Designing a minibinder for a bacterial CoA-binding domain-containing protein

How does a small protein grip a surface that mixes charge with grease? Our target, a bacterial CoA-binding domain-containing protein, presents arginines, a lysine and acidic groups alongside aliphatic and aromatic side chains. Covering nonpolar surface generally pays, but taking water away from a charge is costly unless another partner replaces it.

The target sequence: MQAAHNLIASASPTMSANPSYADEQDTMRRLLSGKTIAVVGLSPRPTRPSYDVARYLQQAGYRIVPVNPQHAGEDVLGEPCYASLTEAATTLAAAGQRIDLVDIFRRSEQVLPVVQEAATLGVGGIWVQLGIVNDEAMAVARNAGIPAVQDRCTKIEHWRLGIAEQK

The starting binder, 65 residues long: SFLKILEELMRIAKELMKKNPEYAPILREILYILEIIYYYYRFYHYYKYGDDDDDDDDDYYDDDQ

In silico complex, binder last:
């Protein structure tokens, strides 16, 4: 029931009949307007949804910064994998770069610590993936002034919004 | 499997959009719905049960690989 309701709400009425949906689309465009995406919980296994989504974003031109303590020191999608967002942000800052978006592939109960860390780092935005909901974490992002969405897939919304004119 | 059927339907929708530009707006909506269902099943199955062929325990659960 809940999944069918979510699909109907996200797909059916016109944007003018649902103003909060239009505001969310504008937020998503903003979140995807930068160039560096830190992917928290990125698996090196190609069959995992985190890998599939991150590969799509990389092919669309984003720099992917993998964050996964179990794979720290390895390369994932050809990028060095960091143990934490803080380690990634520190390394990027030394090169004059920032994390524009934190894309989170973690169980709902594990999202809050990631968002709390992201808020201390001054990241450009926070995205919690499809099927993952943590309203407390969203409140933390809001209180920090960081634009955020949850329960959306970065790959799906990227192509839907027409951001990716992929070659 | 159900996921394979969805993959095929998404592929067909993309081909139909190329062949029928006048129907592209409705076909994009159909494709959007199909992709949400597809990735919802992949994410839900992954976080709830562990995928049978994509078993990726919590990032902090297992250090093999």

The binder meets the target mainly through its second helix, which is followed by an aspartate-rich tail. Each step mutates the best design so far, called the parent, and is compared with it. Every structure and binding outcome here is a computer prediction, not a measurement.

Is this binder improved by D56T? Prediction: It appears not; binding is about the same. Position 56 lies in the binder's tail, where neither aspartate nor threonine keeps a lasting contact with the target. The starting design remains the parent.

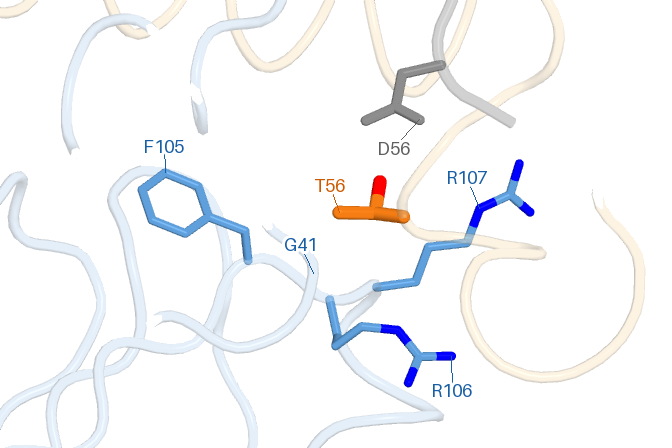
D56T, with the old binder laid onto the new pose, the old side chain in gray, the new one in orange, and target F105, R106 and R107 in blue. Dashes in these pictures mark polar contacts in a single prediction; the description keeps to bonds found in a majority of the models.

If Y32H, I36Q and Y60L go into the binder, is the complex more or less stable? Prediction: Far less stable. In the parent's helix, Y32 rests against target I156, E157, W159 and R160 and hydrogen-bonds to E157, while I36 meets target L7 and I156. The tail's Y60 lies against target R106. The mutant cannot be placed reliably. Lost nonpolar packing is a plausible cause, but we cannot single out one mutation.

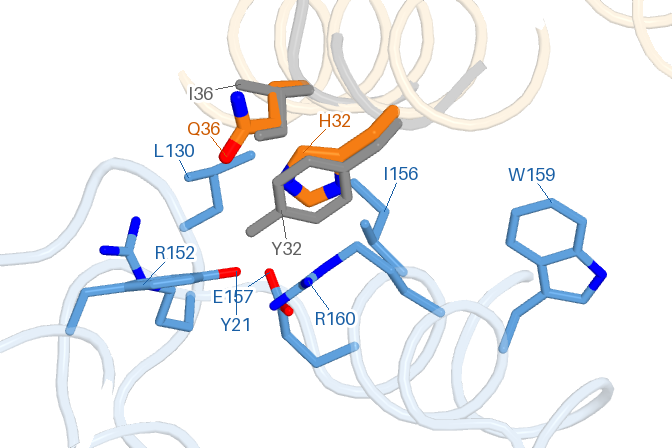
Y32H and I36Q, with target I156, E157, W159 and R160.

Is D64S likely to make the binder stickier toward the target? Prediction: No, likely unchanged. Near the binder's end, D64 only grazes target R45, and serine finds no regular partner. The binder shifts, but there seems to be little here to lose.

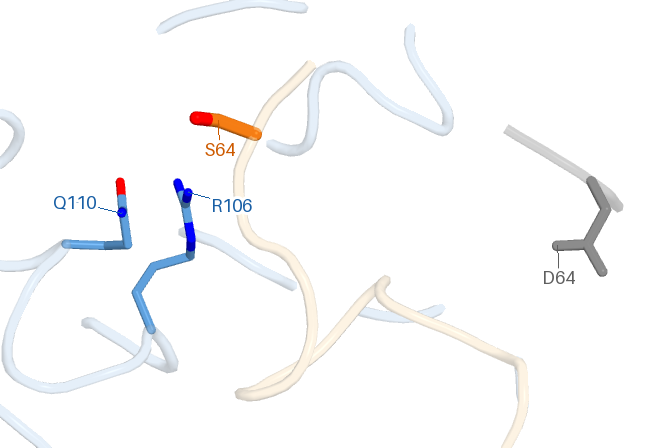
D64S, with the old binder overlaid on the new pose, and target R106 and Q110.

Does Y32E disrupt the binder's association with the target? Prediction: Yes, severely. This time the ring lying against target I156, E157, W159 and R160 is replaced alone, and no dependable bound arrangement emerges. Glutamate presumably cannot supply the same broad packing surface, and it may repel target E157, the tyrosine's hydrogen-bond partner.

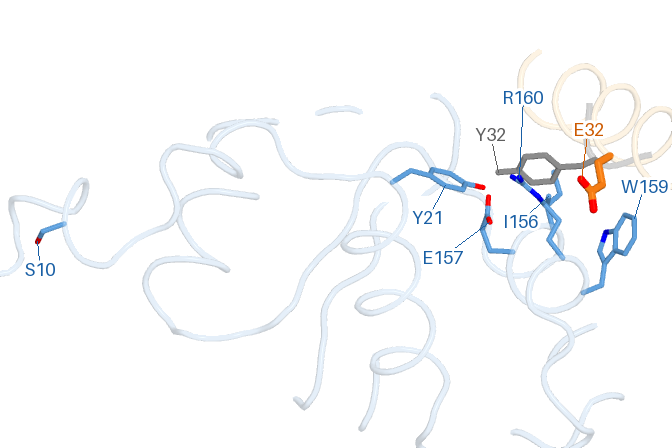
Y32E, with target I156, E157, W159 and R160.

Here is a basic question: what does D59N do to affinity? Prediction: Leaves it about where it was. This tail aspartate has no settled contact, and asparagine merely brushes target R107. The binder moves and its Y46 leaves target P49, at no evident cost.

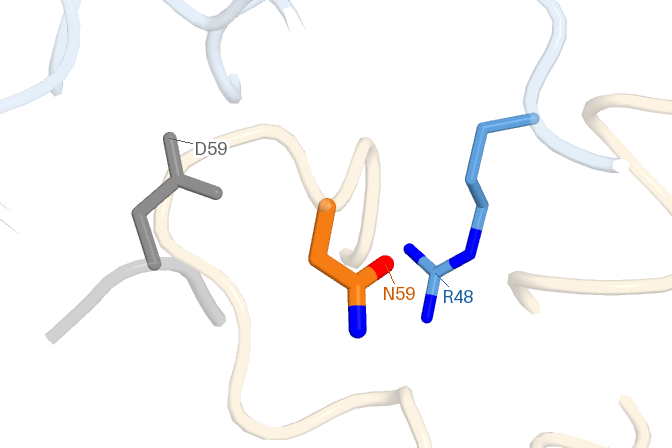
D59N, with the old binder overlaid on the new pose, and target R48.

If we swap in Y47F, does the binder hold onto the target any differently? Prediction: Yes, it holds on better. Y47, late in the binder's second helix, hardly reaches target R107. Phenylalanine settles against target F105, R106, R107 and I132. As the pose adjusts, binder Y39 gains target V53, while binder Y46 loses target P49.

Only a hydroxyl has gone. We can infer that this patch, with its nonpolar groups and arginine stems, suits a ring with no polar tip to bury. Y47F is carried forward in the new parent.

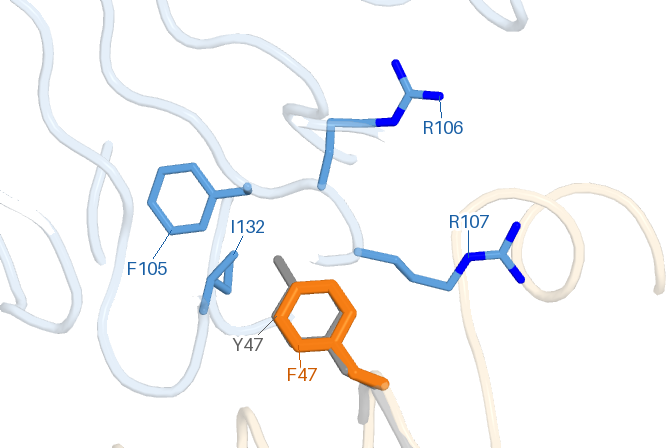
Y47F, with target F105, R106, R107 and I132.

Is the binder improved by Y39V, F47Y and D54Q together? Prediction: It appears not; binding worsens greatly. The parent's Y39 hydrogen-bonds to target D52 and K155 and also lies against V53 and I156. Valine has neither that reach nor a hydroxyl. F47Y undoes the previous gain, while the tail's D54 only skims target R45 and R48. The helix mutations are the likelier causes, though the mutant's placement is too uncertain to tell.

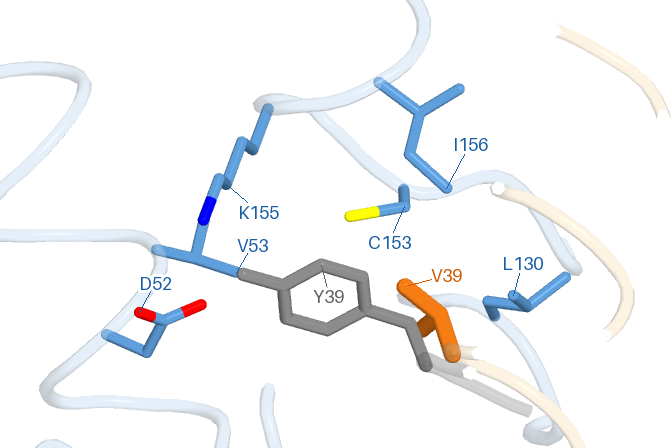
Y39V, with target D52, V53, K155 and I156.

With E7R, E35M and Y46E in the binder, is the complex more or less stable? Prediction: More stable. Position 7, in the first helix, has no lasting target contact before or after. In the second helix, E35 meets target I156, whereas methionine also reaches W159, plausibly because a flexible nonpolar chain suits those neighbours. Position 46 trades contact with target R48 for P49 as the binder shifts. No mutation earns the credit alone, and all three join Y47F in the parent.

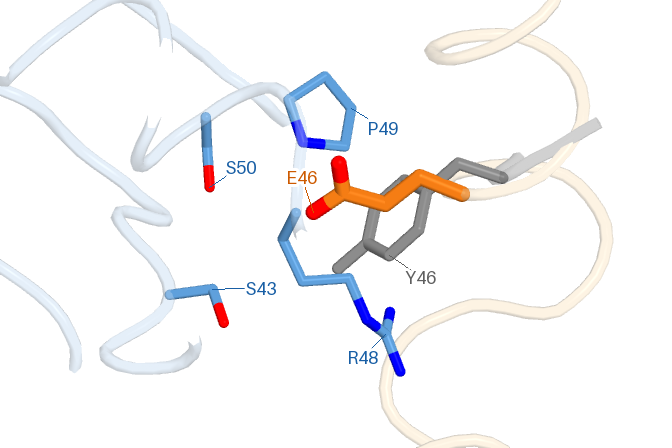
Y46E, with target S43, R48, P49 and S50.

Are Y49F, D51A and Q65A likely to make the binder stickier? Prediction: No, likely much the same. Binder positions 49 and 65 do not engage the target in either version. Alanine at 51 gives up a salt bridge to target R48, which suggests that this pairing adds little, as is common for charges on flexible loops.

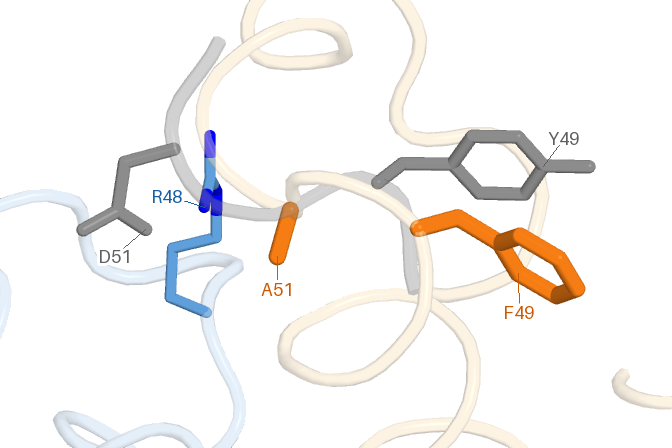
D51A and Y49F, with the old binder overlaid on the new pose, and target R48.

Does D59N, now made in this parent, disrupt association? Prediction: No, association is essentially unaffected. Neither side chain at this tail position stays in touch with the target. The pose moves and binder R42 gains packing against target D52, without a clear benefit.

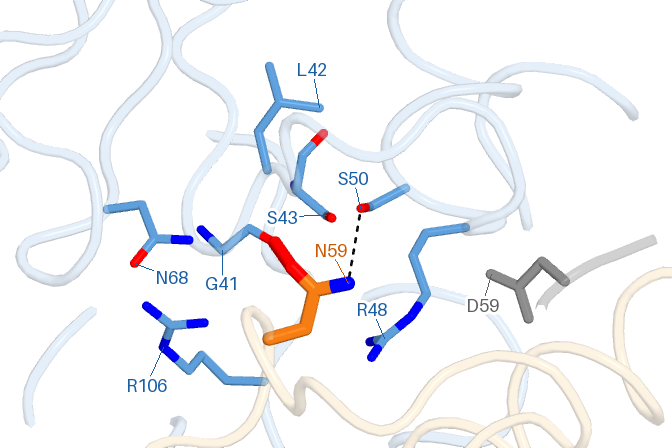
D59N, with the old binder overlaid on the new pose, and target S43, R48, S50 and R106.

What do F43A, E46D and D56E do to affinity? Prediction: They reduce it. The helix residue F43 covers target P49, F105 and L130. Alanine scarcely reaches P49 and L130, and in the shifted pose binder F47 also loses target F105. Binder D46 gains a salt bridge to target R48, while position 56 stays unengaged. The likely reading is that a new charge pair cannot make up for the missing ring, although F43A is not tested alone.

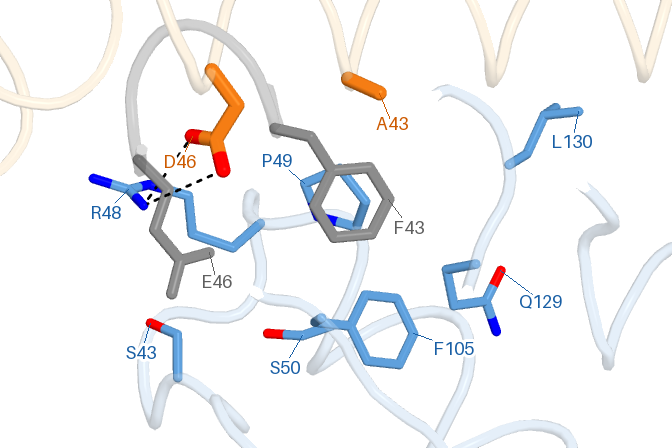
F43A and E46D, with target R48, P49, F105 and L130.

If we swap in R28K, F47N and D55E, does the binder hold on any differently? Prediction: Yes, it loses some hold. Lysine at helix position 28 still lies against target W159 and hydrogen-bonds to nearby backbone. Tail position 55 loses only glancing contacts with target R45 and R48. Asparagine at 47, however, abandons target F105, R106 and I132, and binder Y39 slips off target V53. Exchanging the ring for a small polar group is probably the main cost.

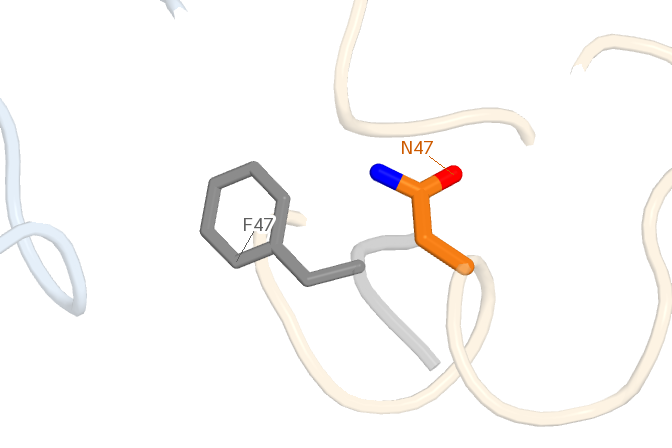
F47N, with the old binder overlaid on the new pose and no target residue close enough to draw.

Is the binder improved by E46S, D54N and Y61I? Prediction: It appears not; little changes. Serine at 46 meets target P49 as glutamate does. In the tail, position 54 loses a backbone hydrogen bond to target R48, and I61 just reaches target T47. Binder Y39 again loses target V53, so that contact alone seems not to be decisive.

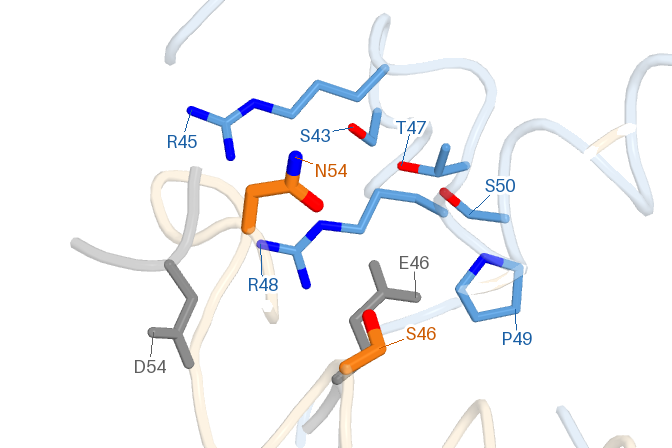
E46S and D54N, with target R45, T47, R48 and P49.

If R28Q, Y39W and F47Y go in, is the complex more or less stable? Prediction: Much less stable. Glutamine at 28 keeps target W159 and a hydrogen bond to backbone. Tryptophan at 39 lies against target P49, D52 and I156 but lacks tyrosine's hydrogen bonds to D52 and K155, and binder R42 loses its salt bridge to target D52. Tyrosine at 47 retains only target I132. A bulkier ring at 39 and a polar tip at 47 may both contribute.

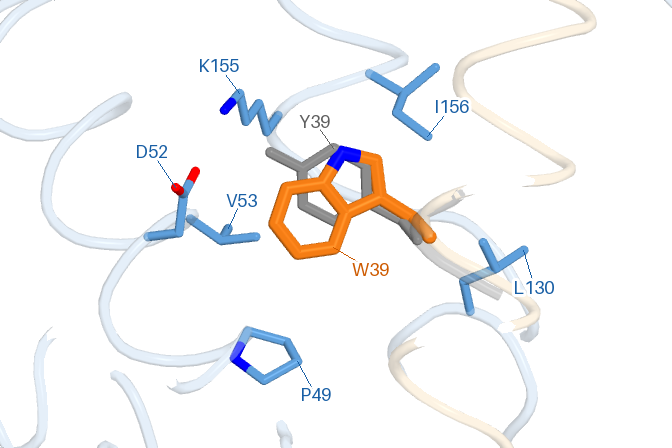
Y39W, with target P49, D52, K155 and I156.

Is R42G likely to make the binder stickier? Prediction: No, likely unchanged. This helix arginine forms a salt bridge with target D52, hydrogen-bonds to the backbone of T47 and leans on P49. Glycine keeps only a faint touch on P49. Meanwhile, binder F43 gains target V53 and binder E46 gains hydrogen bonding to target S50. These may compensate, or the arginine may matter less than its contacts suggest. The parent keeps R42.

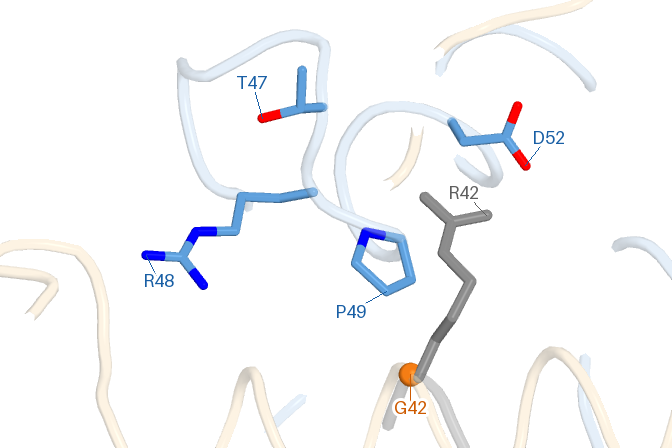
R42G, with target T47, R48, P49 and D52.

Does Y61F disrupt association with the target? Prediction: No, association is about the same. The chemical change matches Y47F, but here in the tail neither ring has a regular partner. Removing a hydroxyl seems to help only where there is a suitable surface to meet.

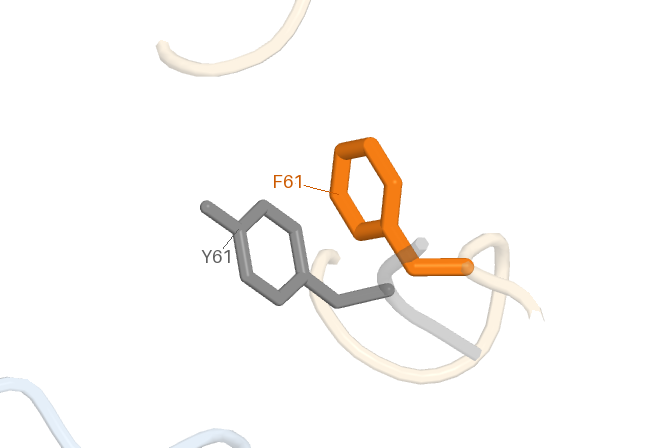
Y61F, with the old binder overlaid on the new pose and no target residue near enough to show.

What do F47G, Y49V and D63N do to affinity? Prediction: They reduce it sharply. Glycine at 47 loses target F105, R106 and I132, and may also loosen the helix. The binder shifts, its Y39 leaves target V53, and its position 49 remains unengaged. A new backbone hydrogen bond between the tail's N63 and target R107 does not rescue it. The missing ring is again the likeliest explanation.

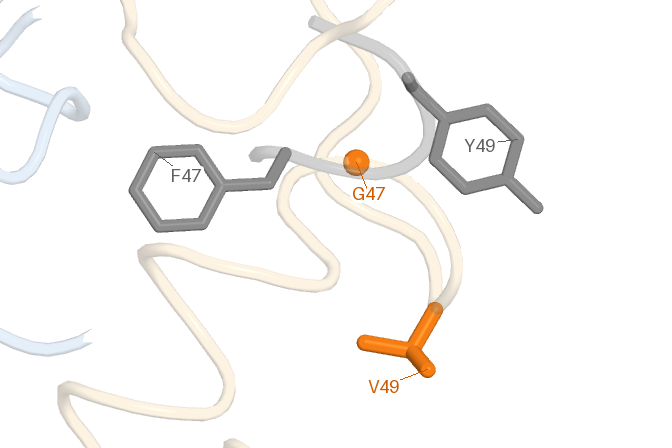
F47G and Y49V, with the old binder overlaid on the new pose and no target residue within drawing distance.

The best design overall carries E7R, E35M, Y46E and Y47F. It is predicted to bind far better than the start, and its interface is modelled with confidence.

Its sequence: SFLKILRELMRIAKELMKKNPEYAPILREILYILMIIYYYYRFYHEFKYGDDDDDDDDDYYDDDQ

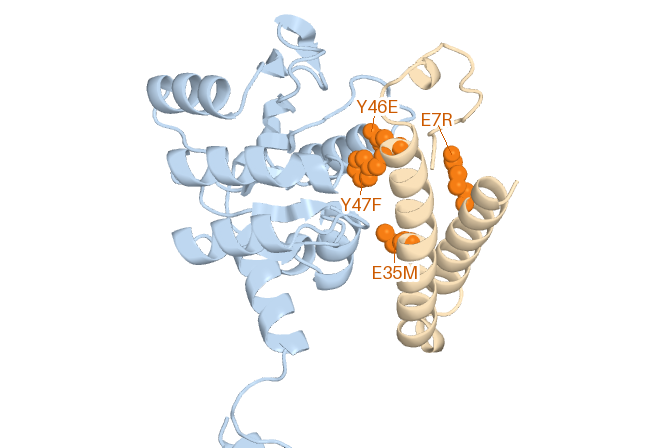
The whole final complex, with the target pale blue, the binder pale orange and the side chains that differ from the start as orange spheres.

So what does this target want from a binder? The predictions favor a helix with a stripe of aromatic side chains at positions 32, 39, 43 and 47. Tyrosine suits 32 and 39, where it can both pack and hydrogen-bond, to target E157 from the first and target D52 and K155 from the second. Phenylalanine suits 43, against target P49, F105 and L130, and 47, against target F105, R106 and I132. The evidence is cleanest at 32 and 47, each mutated alone. Methionine at 35, beside target I156 and W159, fits the pattern, though its own contribution is not isolated.

The predictions disfavor shrinking these rings, placing an acid at 32, or restoring the hydroxyl at 47, and they give no support to tryptophan at 39. They tolerate many changes in the tail, and the loss of the salt bridge from binder R42 or D51. What they favor most is keeping the aromatic stripe closely fitted to the target, with hydroxyls where it offers them a partner.